# Side-chain changes in a minibinder against a probable molybdopterin binding domain protein

The target was a probable molybdopterin binding domain protein from Bacillota.

Target sequence: MDDITIEEVVIIPTGGEIKQGIVLDTNSPKLMELILKKWPDCKVIRTPPPEDDISAIQKEVKKWGKCKGIIFITGGAGGGKKFNSGLTVDCTHVAVLELIQNAESVEIHGSNGHLLAKIVVGKYEEKVIITLPGPTVEAVSGAKAALKVLDKGLLDCKVIAFEVADAIFSQYPQKEKILNQY

Starting binder sequence: MTAEEIIQDVEDRLEKVIEIVESNKSRREKLEAAYRLMFIIAEYAEENPLDPDLKKFLQETFEALAELQEELYN

Co-folded model of the target and the binder:
Amino acid sequence: MDDITIEEVVIIPTGGEIKQGIVLDTNSPKLMELILKKWPDCKVIRTPPPEDDISAIQKEVKKWGKCKGIIFITGGAGGGKKFNSGLTVDCTHVAVLELIQNAESVEIHGSNGHLLAKIVVGKYEEKVIITLPGPTVEAVSGAKAALKVLDKGLLDCKVIAFEVADAIFSQYPQKEKILNQY
Amino acid sequence: MTAEEIIQDVEDRLEKVIEIVESNKSRREKLEAAYRLMFIIAEYAEENPLDPDLKKFLQETFEALAELQEELYN
Repeated sequence: MDDITIEEVVIIPTGGEIKQGIVLDTNSPKLMELILKKWPDCKVIRTPPPEDDISAIQKEVKKWGKCKGIIFITGGAGGGKKFNSGLTVDCTHVAVLELIQNAESVEIHGSNGHLLAKIVVGKYEEKVIITLPGPTVEAVSGAKAALKVLDKGLLDCKVIAFEVADAIFSQYPQKEKILNQY
Repeated sequence: MTAEEIIQDVEDRLEKVIEIVESNKSRREKLEAAYRLMFIIAEYAEENPLDPDLKKFLQETFEALAELQEELYN
């Protein structure tokens, strides 16, 4: 049985508007509250927002791999209304997918084919990396699901990715998810 | 709440956070004080219309608290 001890949770807020201070990072304090309620002795760190590029995000992730726990990366692509996601570089998700081979990835699309959210879960050294969408309701919902899975002592990135994505999927209006996904 | 009322409340709370941080209280108590004010700031930002001056004030205070929290862990 693989029990995981969560000693440290790191929150890396990403996105150019967060870095520039144009948009307030409302995700981090709500995530901190959730984490400390569940694990009162856990070390919780919110990093300064990295530059919105692949290398800067990877550099930040690499700082925190040694201690057992979670790295939540909030922001990046997803949660937006983009049509042409195949041509747009999503620095957050690309950074994680390049850093971690075999990371689990789940995408949520709307009825119009837009990417609504993308969740990447993988292990980097002693940390589980979990990406969360930018909108706070989605990020909080996803984080609650992740904490619930990890509180059971299960480190299974596929399960975590599914449960996080399912929680986030439930936040979208029913009429937007009536049409087929392709 | 008015922008002036929000600013005053945040300033009052920040003064208490600073008192806690400079005290002999535990590191955990200091960290909790910082994150609770960050949470209150986030709620003000979500619940109220933010003119540019109020938004700037909340953002700067939030980032100062985040930096303080990082320093307390290191």

All structures and binding effects described here were predicted by computation; none were measured.

## Q59H

Binder Gln59, on helix 3, lay against target Gly21 and Leu24. Following Q59H, predicted binding was enhanced, and this variant became the parent. His59 touched only Gly21, while binder Phe62 reached target Arg46 and binder Glu70 reached target Ile45. A compact, flat ring may suit the backbone exposed at a loop glycine.

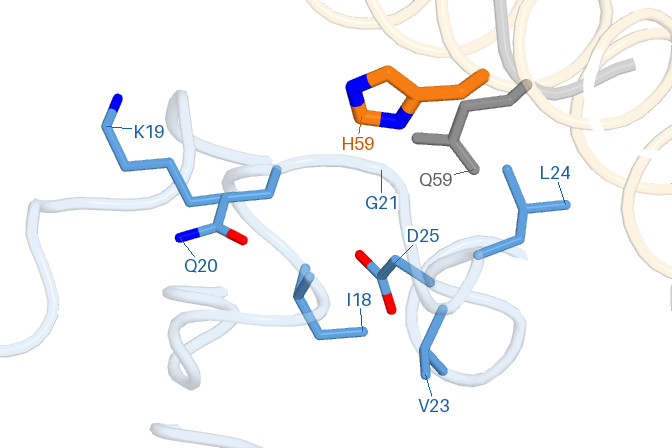
Q59H near target Gly21 and Leu24, with the old side chain gray, the new one orange and target residues blue. These views use one predicted model apiece and draw its polar contacts as dashes; the text follows the consensus of the predictions, so the two can differ.

## H59W

The parent's His59, resting on target Gly21, became tryptophan. Under H59W, predicted binding was far worse, and histidine stayed. No reliable bound arrangement emerged, so there were no contacts to inspect. The double ring was plausibly too large for the space beside this loop.

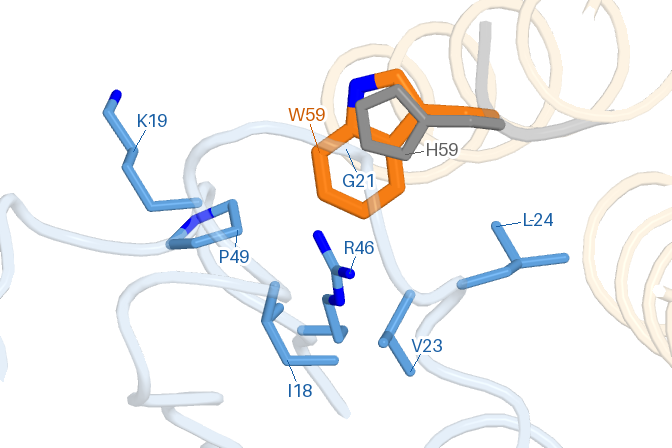
H59W near target Gly21, Leu24 and Arg46.

## P52E

Binder Pro52, on helix 3, had no lasting contact with the target. P52E, when placed in the parent, left modelled binding about where it was and was not kept. Glu52 found no partner either, suggesting that its charge lay too far away to matter.

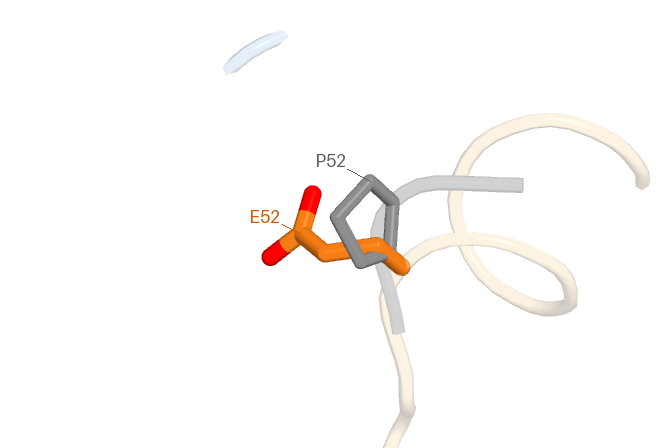
P52E, with no target residue near enough to draw.

## F62W

Binder Phe62, on helix 3, nestled among target Leu24, Asp25, Pro29 and Arg46. For F62W, the predicted verdict was strongly unfavorable, and phenylalanine remained. The variant could not be placed on the target with confidence. A site bordered by several loop residues probably had little room for a wider ring.

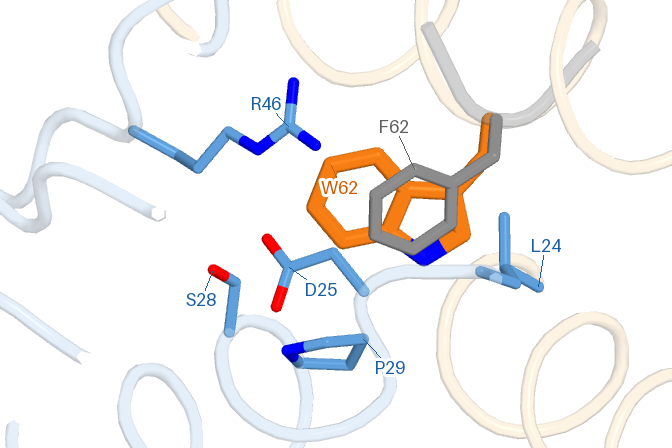
F62W among target Leu24, Asp25, Pro29 and Arg46.

## L31V

Binder Leu31, on helix 2, made no steady contact with the target. The binder bearing L31V was predicted to engage more tightly than the parent, and replaced it. Val31 also stayed off the target, and binder Tyr73 lost its hydrogen bond to the backbone of target Val44. These contacts did not explain the gain.

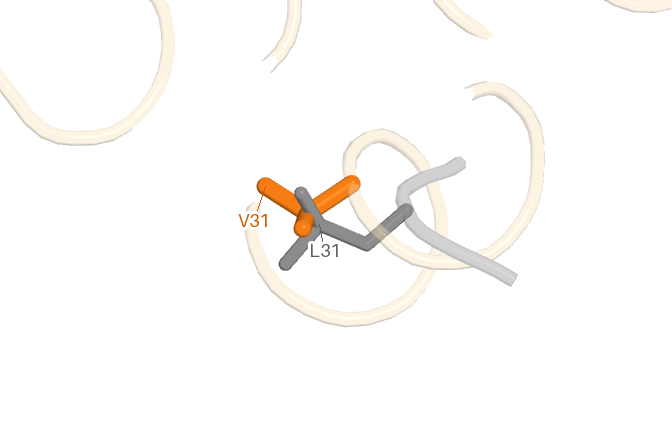
L31V, with no target residue within drawing range.

## E46L

Binder Glu46, on helix 2, touched and hydrogen-bonded to target Thr26 and formed a salt bridge with target Lys30. Following E46L, computed binding was essentially unaltered, so the parent stood. Leu46 kept only the packing against Thr26, and binder Leu58 met target Leu24. Exposed polar pairs compete with water, which may be why losing them cost so little.

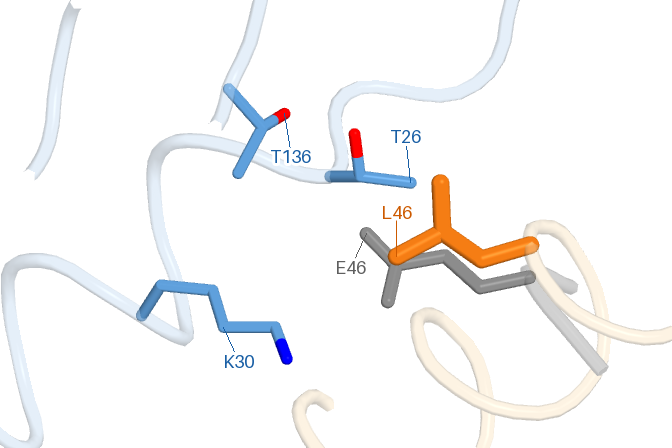
E46L beside target Thr26 and Lys30.

## K55N

Binder Lys55, on helix 3, donated a hydrogen bond to the backbone of target Ile22. Under K55N, predicted binding was worse, and the change was dropped. Asn55 had no stable contact, and binder Ala42 and Glu46 also lost interactions. Asparagine was probably too short to keep the bond and too polar to offer a greasy surface instead.

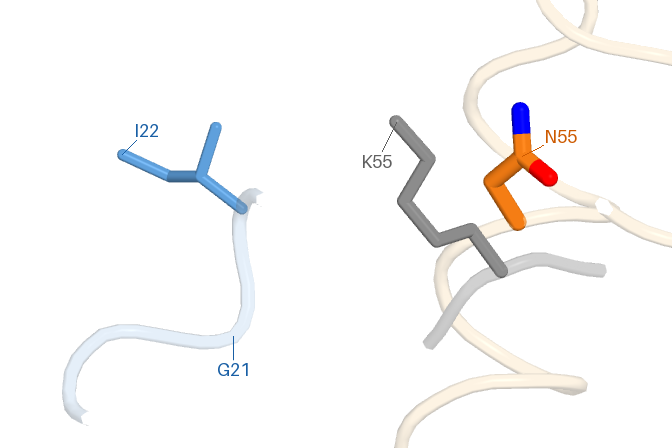
K55N beside target Gly21 and Ile22.

## Y73H

Binder Tyr73, at the end of helix 3, leaned on Lys43 and Ile45 in a target strand. Placing Y73H in the parent shifted predicted binding unfavorably, so tyrosine stayed. His73 kept both neighbors, touched target Val44 and hydrogen-bonded to its backbone. The added contacts did not account for a loss, but the smaller, more polar ring may have covered the strand less well.

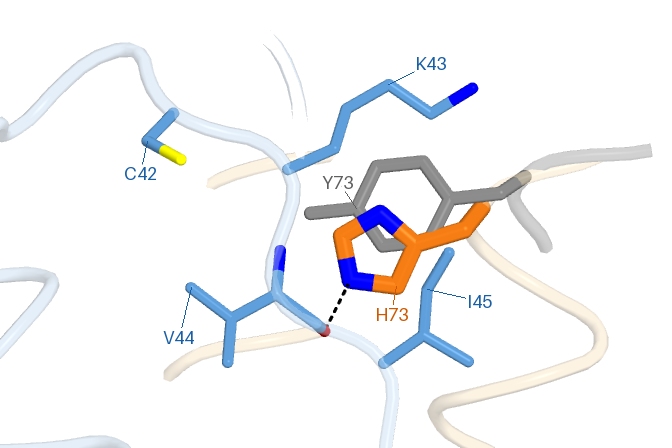
Y73H against target Lys43, Val44 and Ile45.

## Y73D

The same binder tyrosine, lying on target Lys43 and Ile45, became aspartate. For Y73D, the computed verdict was strongly unfavorable, and the parent was retained. Asp73 touched Lys43 and bonded to the backbone of target Val44, but left Ile45. The likely costs were lost aromatic surface and the removal of water from a charged group.

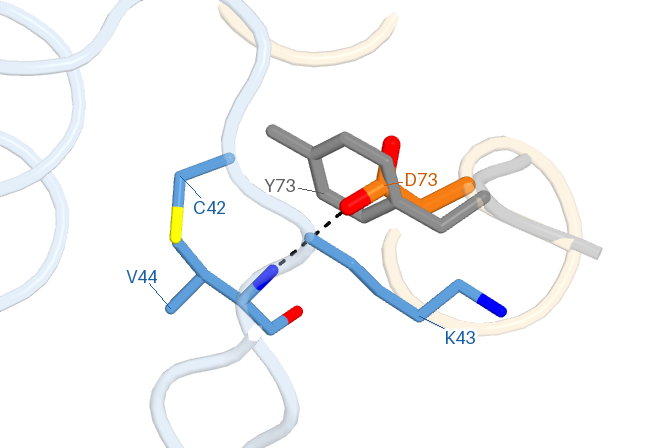
Y73D near target Cys42, Lys43 and Val44, with the old binder laid onto the new pose.

## F62Y+Y73H

In this parent, binder Phe62 touched target Asp25 and Pro29, and binder Tyr73 touched target Lys43 and Ile45. The binder bearing F62Y+Y73H was predicted to engage less tightly and was set aside. Tyr62 added target Leu24 and a hydrogen bond to the Asp25 backbone, while His73 again bonded to target Val44. Y73H alone had fared similarly, so it could have accounted for the loss.

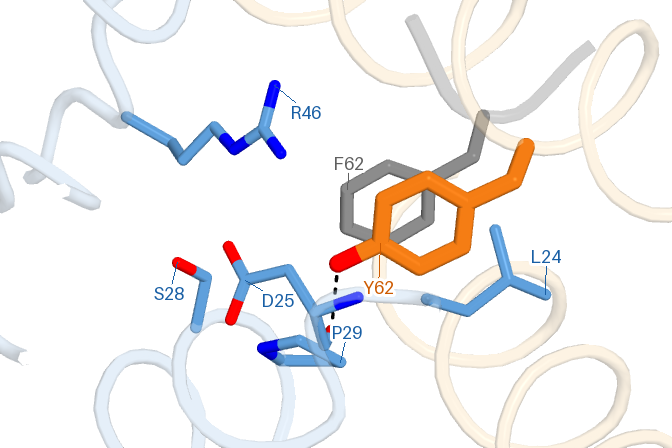
F62Y among target Leu24, Asp25 and Pro29.

## F39M+A45G

On helix 2, binder Phe39 lay across Pro29, Lys30 and Glu33 of a target helix, and binder Ala45 touched target Leu24. Following F39M+A45G, predicted binding was greatly enhanced, and both changes were carried forward.

Met39 kept the same neighbors, while Gly45 only grazed Leu24. Binder Met38, Leu58 and Gln69 gained contact with target Pro29, Leu24 and Met32, respectively, although binder Glu46 lost its polar bonds. A flexible methionine and a smaller residue at 45 may have let the helices settle more snugly, but neither change was tested alone.

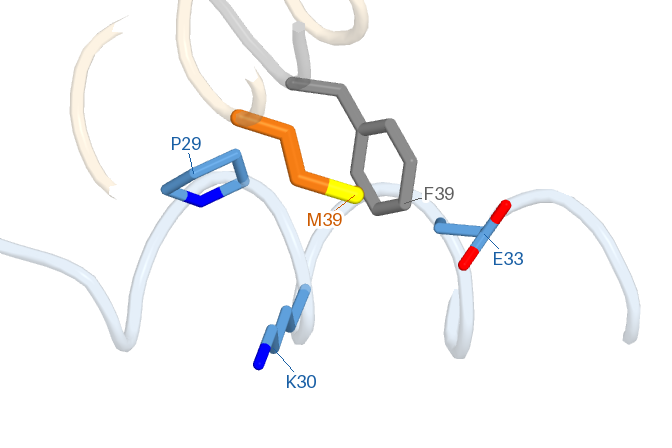
F39M against target Pro29, Lys30 and Glu33.

## Y35N

Binder Tyr35, on helix 2, covered target Met32, Glu33 and Leu36. Under Y35N, modelled binding was about the same, and the parent kept tyrosine. Asn35 touched target Pro29 and Met32 and hydrogen-bonded to the Pro29 backbone. That bond may have offset the lost ring packing.

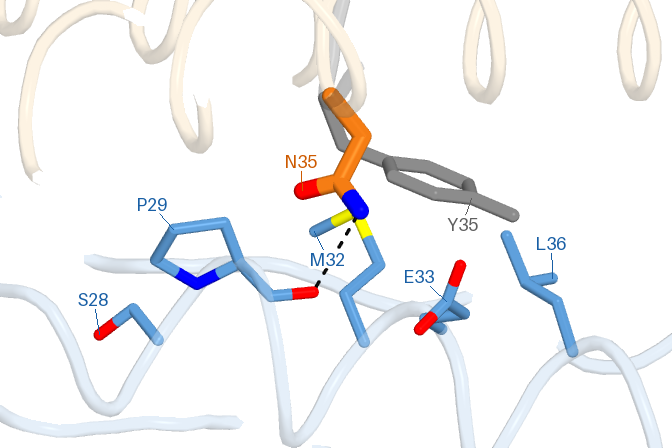
Y35N near target Pro29, Met32, Glu33 and Leu36.

## K55L+Q69I

On helix 3, binder Lys55 touched target Ile22 and bonded to its backbone, while binder Gln69 touched target Met32 and bonded to the backbone of target Val44. K55L+Q69I, when placed in the parent, shifted predicted binding favorably, giving a new parent.

Both hydrogen bonds disappeared. Leu55 merely brushed target Gly21, Ile22 and Leu24, and Ile69 stayed on Met32. Binder Phe62 regained target Leu24, and binder Ala66 met target Arg46. Nonpolar side chains shed water more easily than polar ones, which may have helped, though the two contributions could not be separated.

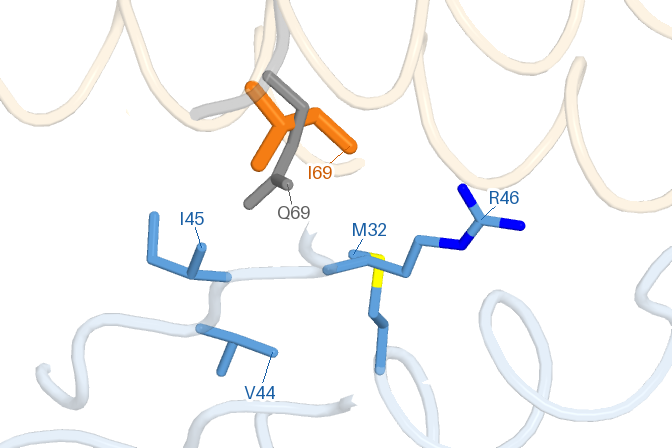
Q69I near target Met32, Val44, Ile45 and Arg46.

## R28K

Binder Arg28, on helix 2, rested on target Leu36 and Pro40 and hydrogen-bonded to the Leu36 backbone. For R28K, the predicted verdict was neutral, and arginine stayed. Lys28 kept only Pro40, suggesting that the interactions with Leu36 were worth little.

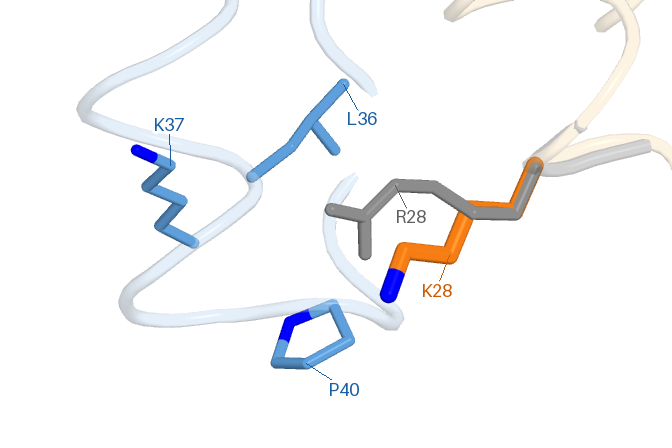
R28K near target Leu36, Lys37 and Pro40.

## A42R+H59S

Binder Ala42, on helix 2, sat against target Thr26, and binder His59 against target Gly21. The binder bearing A42R+H59S was predicted to engage far less tightly than the parent and was discarded. Arg42 still touched Thr26 but brought its positive charge close to target Lys30, while Ser59 hardly reached the loop. Charge repulsion, lost ring packing or both could have been responsible.

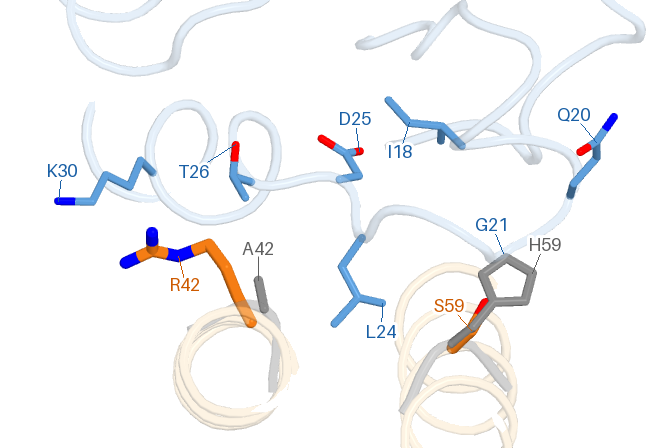
A42R+H59S near target Gly21, Leu24, Thr26 and Lys30.

## R28D

Binder Arg28, in contact with target Leu36 and Pro40, became aspartate, reversing its charge. Following R28D, computed binding was essentially unaltered, and the change was not adopted. Asp28 only skimmed Pro40, while binder Glu70 reached target Trp64 and binder Tyr73 bonded to the backbone of target Val44. Together with R28K, this suggested a tolerant position at the edge of the interface.

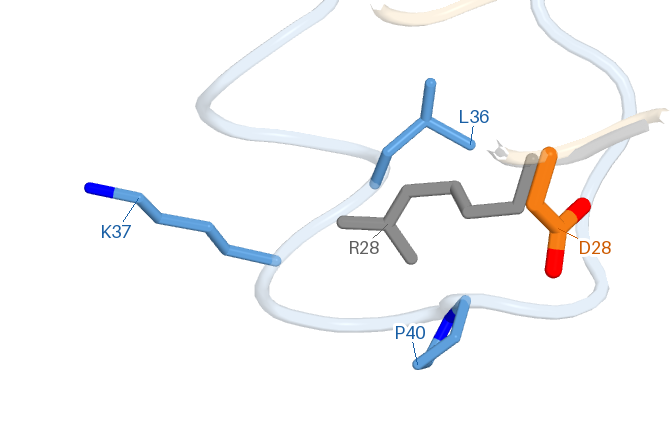
R28D near target Leu36, Lys37 and Pro40.

## F62Y+A66T

Binder Phe62 contacted target Leu24, Asp25, Pro29 and Arg46, and binder Ala66, one turn along helix 3, also touched Arg46. Under F62Y+A66T, predicted binding was about the same, so the parent stood. Tyr62 hydrogen-bonded to both the backbone and side chain of Asp25 but left Leu24, and Thr66 stayed on Arg46. The new bonds may only have repaid the lost packing and the cost of burying a hydroxyl.

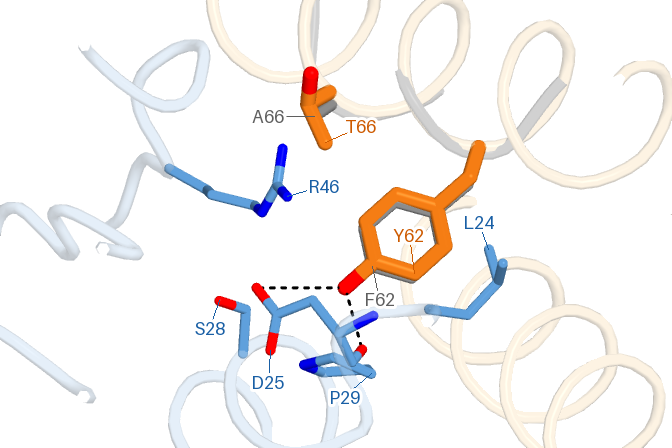
F62Y+A66T near target Leu24, Asp25, Pro29 and Arg46.

## The final design and what this target wants

The best design carried L31V+F39M+A45G+K55L+Q59H+Q69I. It was predicted to bind far better than the start, with a confidently modelled interface.

Final binder sequence: MTAEEIIQDVEDRLEKVIEIVESNKSRREKVEAAYRLMMIIAEYGEENPLDPDLLKFLHETFEALAELIEELYN

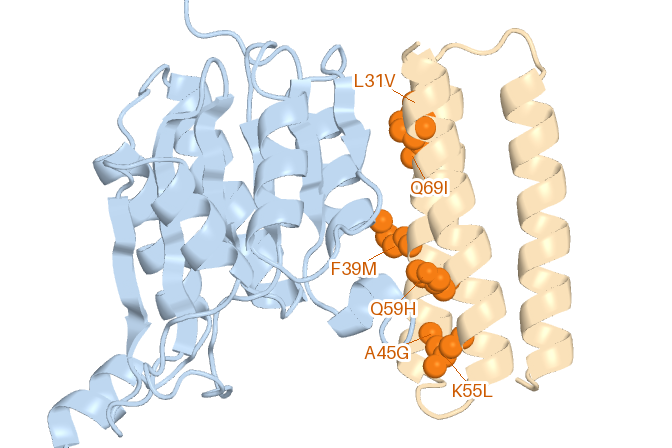
The final complex, with the target pale blue, the binder pale orange and side chains that differ from the start as orange spheres.

The predictions favored rings of well-matched size along binder helix 3: histidine at 59 against target Gly21, phenylalanine at 62 among target Leu24, Asp25, Pro29 and Arg46, and tyrosine at 73 on the strand around target Lys43. Tyrosine at 62 appeared tolerable, though it was tried only alongside other changes.

They also favored flexible Met39 against the target helix together with Gly45, and nonpolar Leu55 together with Ile69, the latter on target Met32. Each was supported only as a pair. Binder Val31 helped without any steady target contact, while binder positions 28, 35, 46 and 52 accepted the replacements tried.

The predictions argued against tryptophan at 59 or 62, histidine or aspartate at 73, asparagine at 55, and the combination of serine at 59 with arginine at 42, near target Lys30. Added hydrogen bonds did not reliably improve predicted binding, and several were lost without harm, so side-chain fit appeared to be the better guide on this surface.